# Nanobody variants against a bacterial macro domain-containing protein

Target, a macro domain-containing protein from bacteria: MSALGNWLRRNNTGDHSSDGDTGPTIRALQGDIASQCVDVVVNAANERLGAGAGVAGAIIKAAGPGLLRECADSYPDGCPTGEARVTGGHDLPAKWIVHTVGPQWGGGTNGEPELLADCYRNSLQAAAEIGARTVAFPAISTGIFHYPREDAARVAVSTIREFLAQSDHGINEVILVAYDSEQLPIYERLLETEID

Starting nanobody (VHH), numbered sequentially along its chain: EVQLLESGGGEVQPGGSLRLSCAASGFSLSSSQNSWYRQAPGKQREWVSTIIPGGGTNYAESVKGRFTISRDNAKNTLYLQMSSLRAEDTAVYYCATSDYGRPSIGARDPIYWGQGTLVTVKP

Folding the sequences together gives this model.
């Protein structure tokens, strides 16, 4: 686990003189999570790792029928809320899919913020352990799970920043993929602040 | 209890081959993400290769085309077939697994590590 040490050395401009290259980046875009050309796309899955709507439906449709078979064969007990599981990318441009299960919103007092942070953290950890350099996230829990968009985005941005500041991963870019025009400005505002 | 035991290290000439083994007990490798890492003298540990439960694999660029990761589920053993070995491959090699394939735990699963096996590629 030495990836951060390597890019810190590259960014130190002592006698080798580099442009002060920055560390890992986070950016947002509006688009289709299933079409992202990254090492890992994250799927907002259900606990069965089965058929779903929204993000999961788009990913399953684009990846093809082998995805659900791999989920069933590899993870017959599914995936608990907050945890993450890895499959191949199947017919997606991405090499891998990390499936994570976000909390259903019940008012914010049932541990939902901590469980949502776990989704981002555990997905990034799984991506790091398979050697991924680029990861794309959808908004997790904000569709049919009803997590308020601004609150969820704050958890996402702060958790991703915290993870990327660690020294033991090879991830150099995280993309927050907004489904619609309402979500994108929320991400962009949060990413513009220097307050994590 | 989870245990990982590496073997198969040794000395080899440049261009040679070795096969490392990692015998697992206390859990099934087939339900976990399984990896090899290595640590050269004076350097930080670096990722080498990973196999996922579904059978997909990935490799660090420095070893791609020369190393092959595989798993024998019946023997509960992870392998790393190394060929075309070079001096820079000299390191202690570790197998590692994450325990997140146990869904009832609920917490973030730690990475479990073996004790390592030394590979020396002679100059």
């Amino acid at each position: 686990m030495s990836a951060l040490g390597n890019w810190l050395r590259r960014n130190n401009t002592g006698d080798h003189s580099s442009d002060g290259d920055t560390g890992p980046t986070i950016r947002a875009l509006q688009g289709d999570i299933a079409s992202q050309c990254v090492d890992v796309v994250v799927n907002a899955a259900n606990e069965r790792l089965g058929a779903g709507a929204g993000v999961a439906g788009a990913i399953i449709k684009a990846a093809g029928p082998g995805l659900l078979r791999e989920c069933a064969d590899s993870y017959p007990d599914g995936c608990p809320t907050g945890e993450a599981r890895v499959t191949g990318g199947h017919d997606l441009p991405a090499k891998w899919i990390v499936h994570t299960v976000g909390p259903q919103w019940g008012g914010g007092t049932n541990g939902e913020p901590e469980l949502l942070a776990d989704c981002y953290r555990n997905s990034l950890q799984a991506a790091a352990e398979i050697g991924a350099r680029t990861v794309a996230f959808p908004a997790i829990s904000t569709g049919i799970f009803h997590y308020p968009r601004e609150d969820a985005a704050r958890v996402a941005v702060s958790t991703i920043r915290e993870f990327l500041a660690q020294s033991d991963h090879g991830i150099n870019e995280v993309i927050l993929v907004a489904y619609d025009s309402e979500q994108l400005p929320i991400y962009e505002r949060l990413l513009e602040t220097e307050i994590d | 209890e989870v245990q990982l035991l590496e073997s198969g290290g040794g000395e080899v000439q440049p261009g040679g081959s070795l096969r490392l083994s990692c015998a697992a007990s206390g859990f099934s490798l087939s339900s976990s993400q399984n990896s090899w890492y290595r640590q050269a003298p004076g350097k930080q540990r670096e990722w080498v290769s990973t196999i996922i439960p579904g059978g997909g694999t990935n490799y660090a660029e420095s070893v791609k085309g020369r190393f092959t990761i595989s798993r024998d589920n019946a023997k509960n053993t992870l392998y790393l077939q190394m060929s075309s070995l070079r001096a820079e491959d000299t390191a202690v090699y570790y197998c590692a697994t994450s325990d997140y394939g146990r869904p009832s735990i609920g917490a973030r699963d730690p990475i479990y590590w073996g004790q390592g096996t030394l590979v020396t590629v002679k100059p």

Every structure and every effect on binding here is a computed estimate, presumably reasonable but not measured.

## The CDR3 and CDR1 loops

Round 1 makes the substitution D109→N in the binder's CDR3, and the change increases its predicted affinity for the target. D109 has no stable contact with the target, and N109 only brushes target N122. Next door, binder R108 gains a hydrogen bond to target Q166.

Asparagine keeps roughly the shape of aspartate but drops the negative charge and can donate hydrogen bonds. That may suit a surface that carries acidic residues such as target E83, although the faint new contact explains little by itself. This variant becomes the template, the best design so far, on which the next substitution is made.

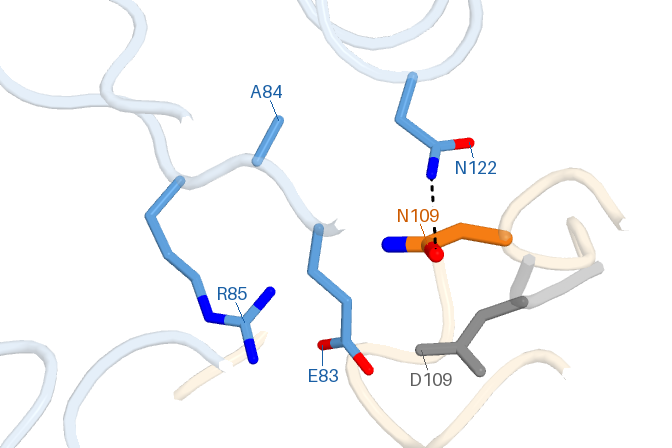
Binder D109→N, with the old side chain in gray, the new one in orange, and target E83, A84, R85 and N122 in blue. These views use one predicted model apiece and draw its polar contacts as dashes; the discussion ignores those that don't recur across predictions.

Round 2 tries S31→V in the binder's CDR1, and relative to the template it does essentially nothing to predicted binding. S31 grazes target Y75, while V31 grazes both S74 and Y75. The position appears to lie at the rim of the interface, where a hydrophobic side chain buries too little surface to matter. The template keeps S31.

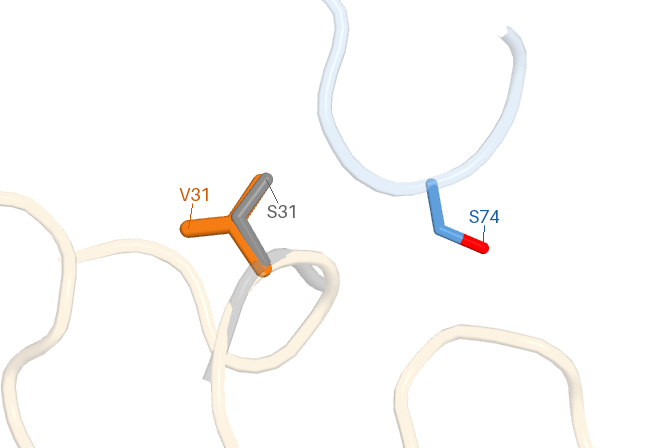
Binder S31→V, shown with target S74.

Round 3 brings A107→G into CDR3, and with it the binder is predicted to grip the target better. A107 makes no lasting contact, whereas the backbone of G107 forms a hydrogen bond to N122 on a target helix. Other contacts along the loop change too. Binder S104 gains a hydrogen bond to target E83, and binder R108 gives up its bond to target Q166 and comes close to target R121, another positive charge.

Glycine has no side chain and allows backbone angles that alanine disfavors, so it plausibly lets the loop settle against the helix. The new hydrogen bonds seem to outweigh any repulsion between the arginines. G107 joins N109 in the template.

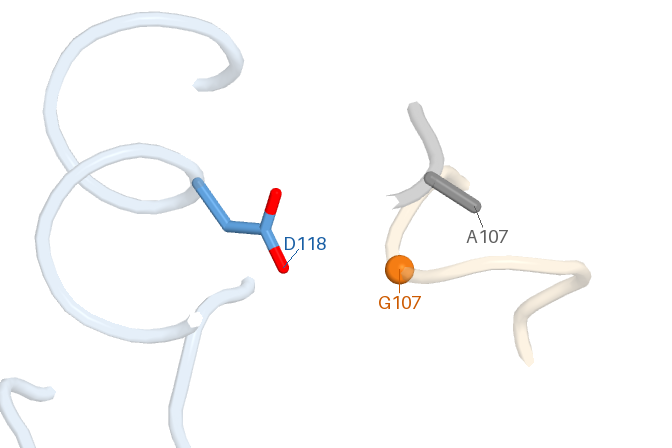
Binder A107→G, shown with target D118.

Round 4, S104→Y in CDR3: the binder is predicted to be looser than the template. S104 rests against E83, on a target strand, and hydrogen bonds to it. Y104 finds no consistent partner, although binder P53 picks up contact with target S74. Both side chains carry a hydroxyl, but tyrosine holds it much farther from the backbone, probably too far to take the place of serine beside E83. S104 stays.

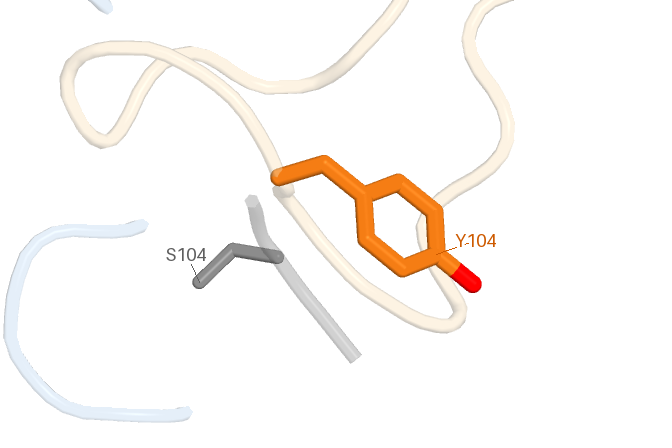
Binder S104→Y, with the old binder laid onto the new pose and no target residue near enough to be drawn.

## CDR2 and the patch around target W96

In round 5, the I52→L substitution in CDR2 decreases the binder's computed affinity. I52 nestles against target V86, T87, W96 and I130, a largely hydrophobic patch where strands meet the end of a helix. L52 touches the same residues, and binder N58 adds packing against target I130, so the contacts do not explain the loss. One possibility is shape: isoleucine branches next to the backbone and leucine one carbon farther out, which may fill the patch less snugly. The template retains I52.

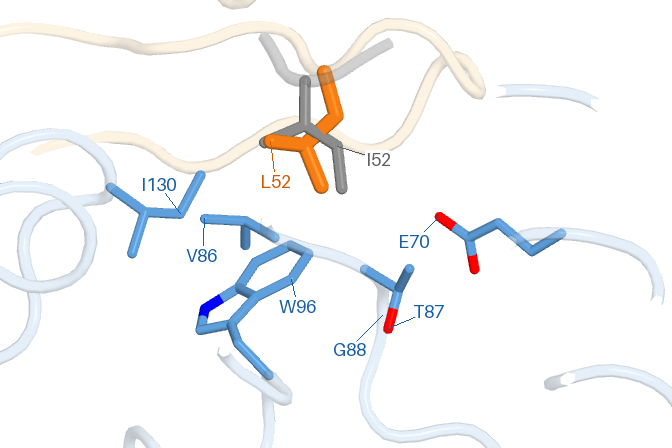
Binder I52→L among target E70, V86, T87, G88, W96 and I130.

Round 6 tests N58→W, also in CDR2, and its predicted effect is to reduce binding sharply. Binder N58 lies against target W96 and hydrogen bonds to the backbone of target I130. With W58, the binder cannot be placed reliably on the target, so there are no new contacts to interpret. A likely reading is that the indole ring is too bulky for this space and cannot reproduce the hydrogen bond of the small amide. An aromatic neighbor on the target does not guarantee room for another ring. N58 is kept.

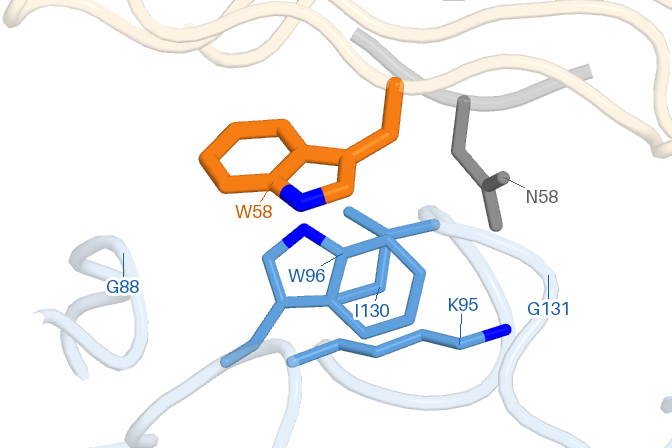
Binder N58→W, shown with target G88, K95, W96, I130 and G131.

## The base of CDR3 and the CDR2 turn

Round 7 places I111→L near the end of CDR3, and the modelled binder holds the target about as well as before. I111 is in light contact with target E129, and L111 is in similarly light contact with Q125 and E129. Such a glancing fit against the helix presumably puts little demand on where the side chain branches. The same exchange that is costly at binder position 52 is thus tolerated here. The template stays as it is.

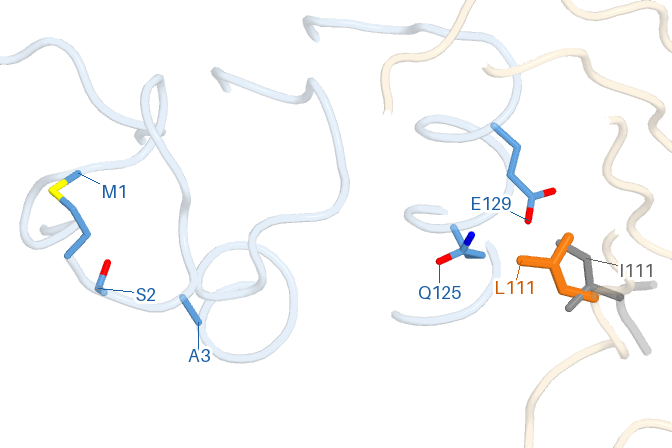
Binder I111→L, shown with target M1, S2, A3, Q125 and E129.

Round 8, G54→N in CDR2: binding is expected to be weaker than with the template. The backbone of G54 hydrogen bonds to target S74. N54 instead leans on and hydrogen bonds to target E70, about one helical turn away, and the binder shifts on the target. Glycine may be what lets this turn approach S74 closely. The added side chain finds a partner of its own, but apparently at the price of a less favorable overall position. G54 remains.

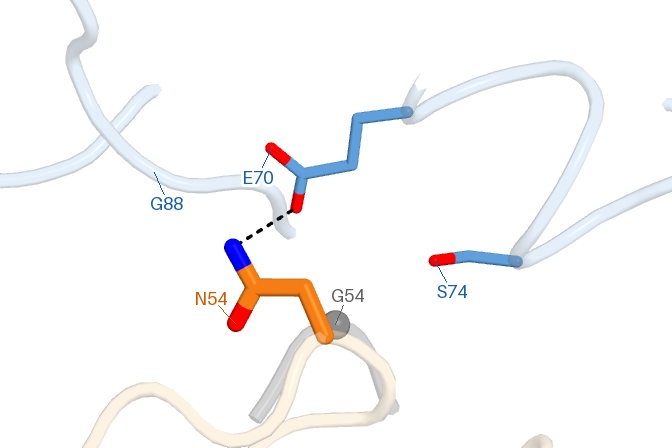
Binder G54→N, shown with target E70, S74 and G88.

In round 9, the P110→Y substitution in CDR3 lowers the binder's predicted affinity. Neither proline nor tyrosine keeps up a contact with the target, and the differences appear elsewhere. Binder R108 gains a salt bridge with target D118, while binder Y100 loses its packing against target Y75.

Proline restricts the backbone, so P110 may help hold CDR3 in a shape that presents Y100 properly. On that reading, a residue can support the interface without touching it, and the new salt bridge does not make up for the disturbance. The template keeps P110.

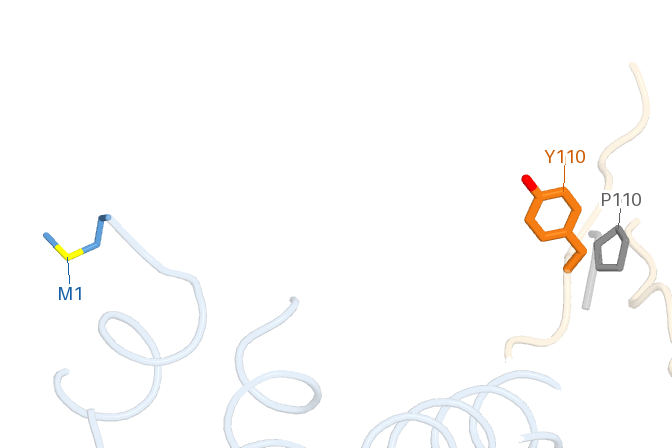
Binder P110→Y, shown with target M1.

Round 10 introduces G56→K in CDR2, which leaves computed binding essentially unchanged. G56 only skims target W96. K56 lies against that ring and hydrogen bonds to the backbone of target K95. Binder P53 also gains contact with target S74, but binder I52 loses its packing against target I130. The gains at the edge may be offset by a poorer fit in the hydrophobic patch. The substitution is not carried forward.

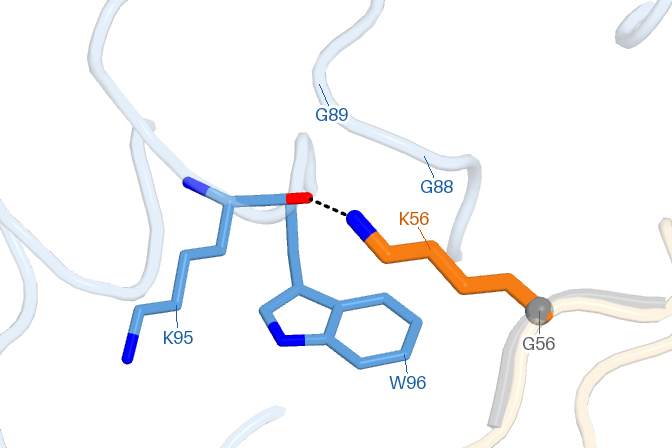
Binder G56→K, shown with target G88, G89, K95 and W96.

## The target's N122–I130 helix and neighboring strands

Round 11 makes G107→N in CDR3, and with it the binder has a weaker predicted grip. The backbone hydrogen bond from G107 to target N122 disappears, and N107 forms no stable contact in its place. Binder Y100 gains a hydrogen bond to target E129 but comes away from target Y75.

Both alanine and asparagine rank below glycine here, and neither makes the bond to N122. This suggests that even a modest side chain, polar or not, interferes with the loop's approach to the helix. G107 stays in the template.

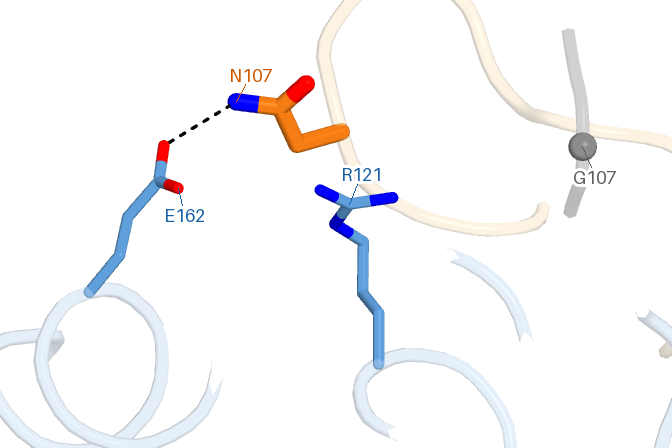
Binder G107→N, with the old binder laid onto the new pose and target R121 and E162 drawn.

In round 12, the I52→K substitution in CDR2 greatly decreases the binder's modelled affinity. Where I52 sits against target V86, T87, W96 and I130, the lysine variant yields no trustworthy arrangement of the complex. Lysine would probably have to shed water from its charged tip to enter this mostly nonpolar site, and it lacks the compact branching of isoleucine. Together with the smaller loss for leucine, this points to a site that is sensitive to both shape and polarity. I52 is retained.

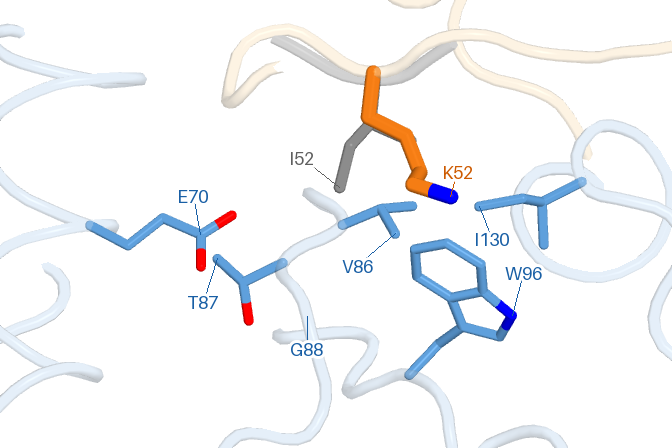
Binder I52→K, with the variant laid onto the earlier design's pose among target E70, V86, T87, G88, W96 and I130.

Round 13 tries I111→A in CDR3, and the expected effect, relative to the template, is reduced binding. The light touch of I111 on target E129 is gone with A111, and the binder changes position. Binder Y100 leaves target Y75, and binder S104 loses its hydrogen bond to target E83. Binder R108 also moves away from the like charge of target R121, which evidently does not compensate.

Since leucine is tolerated and alanine is not, position 111 seems to need hydrophobic bulk, perhaps to brace CDR3 more than to contact the target. The template keeps I111.

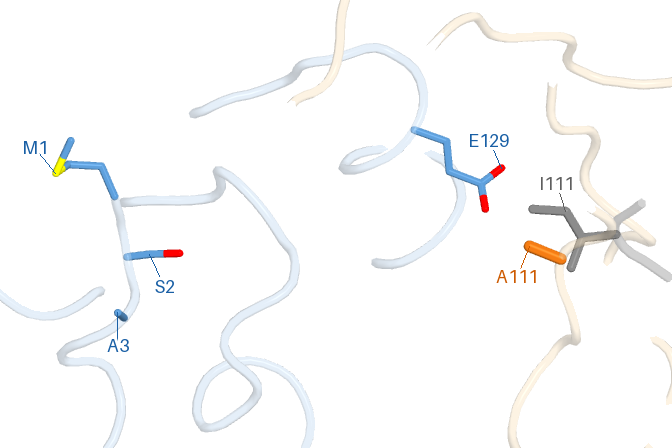
Binder I111→A, shown with target M1, S2, A3 and E129.

Round 14 puts Y100→I into CDR3, and the binder is predicted to hold the target far less well. Y100 lies against target Y75 and R85, whereas I100 has no persistent contact. The hydrogen bond from binder S104 to target E83 is lost as well. A tyrosine ring offers a broad, flat face that suits both another aromatic ring and the planar end of an arginine. Isoleucine is hydrophobic, but probably too short and too differently shaped to span these partners. Y100 stays.

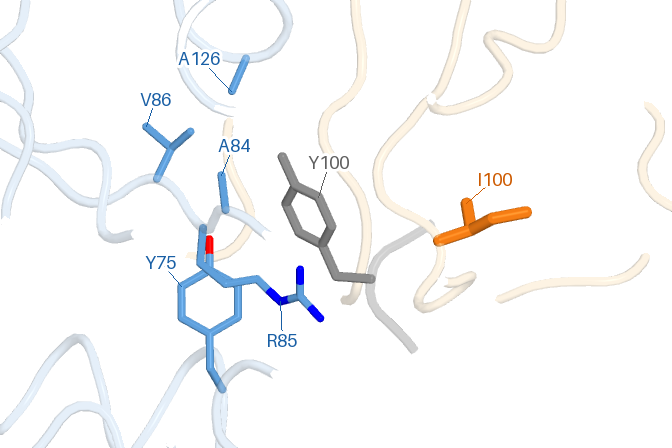
Binder Y100→I, shown with target Y75, A84, R85, V86 and A126.

Round 15, S98→R near the start of CDR3: the binder is predicted to be tighter than the template. S98 hydrogen bonds to target E129, and R98 forms a salt bridge with the same residue. Binder Q33 loses its own hydrogen bond to E129 in the exchange. Arginine offers the carboxylate both an opposite charge and hydrogen bond donors, which plausibly is worth more than the neutral contacts it displaces. R98 is carried forward.

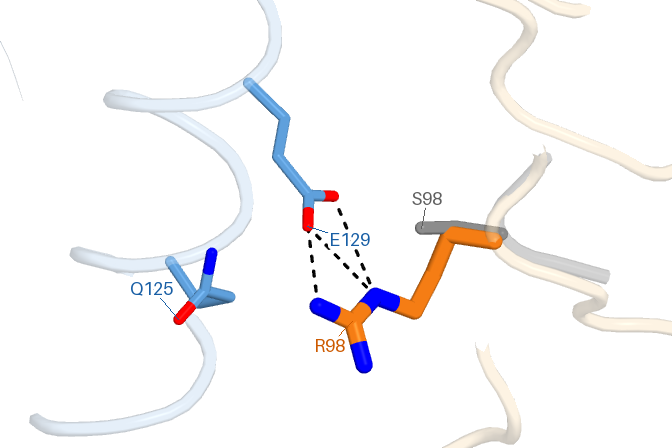
Binder S98→R, shown with target Q125 and E129.

## The whole interface

The best design of the series combines S98→R, A107→G and D109→N, all in CDR3, and its predicted binding is far better than that of the starting nanobody.

Final sequence: EVQLLESGGGEVQPGGSLRLSCAASGFSLSSSQNSWYRQAPGKQREWVSTIIPGGGTNYAESVKGRFTISRDNAKNTLYLQMSSLRAEDTAVYYCATRDYGRPSIGGRNPIYWGQGTLVTVKP

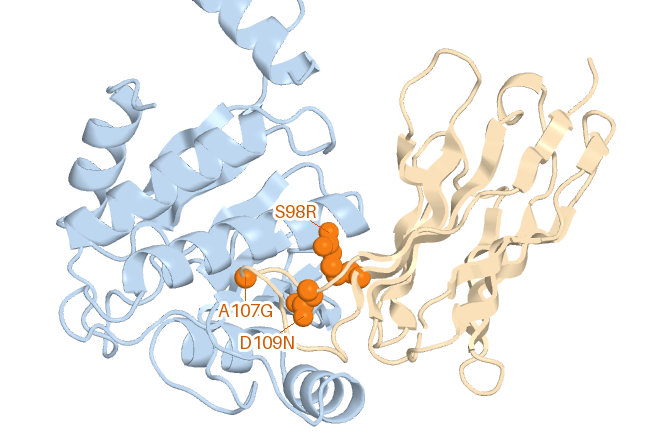
The whole final complex, with the target in pale blue, the binder in pale orange, and the side chains that differ from the start as orange spheres.

The predictions favor a binder that engages the end of the target helix around E129 through both side chain and backbone. In the final model, binder R98 pairs with the charge of E129, while binder S35, W47 and T50 hydrogen bond to its backbone. Binder Q33 bonds to the backbone of target A126, and binder W47 covers target I130 and G131. Of these binder positions only 98 is varied, and there arginine is preferred to serine.

In CDR2, the predictions favor a close fit: isoleucine at 52 for the patch of target V86, T87, W96 and I130, a compact asparagine at 58, and glycine at 54 beside target S74. In CDR3, they favor an aromatic ring at 100 against target Y75 and R85, a small hydroxyl side chain at 104 for target E83, and glycine at 107 near target N122. A neutral amide suits position 109, which in the final model hydrogen bonds to target E83 and R85. Proline at 110 and isoleucine or leucine at 111 appear to support the loop.

The changes to avoid most, by these predictions, are a charge at binder position 52, a bulky ring at 58 and loss of the ring at 100. Adding side chains at 54 or 107, enlarging 104, replacing the proline at 110 and trimming 111 are also disfavored in the variants tried, while extra contact at 31 or 56 brings no predicted gain.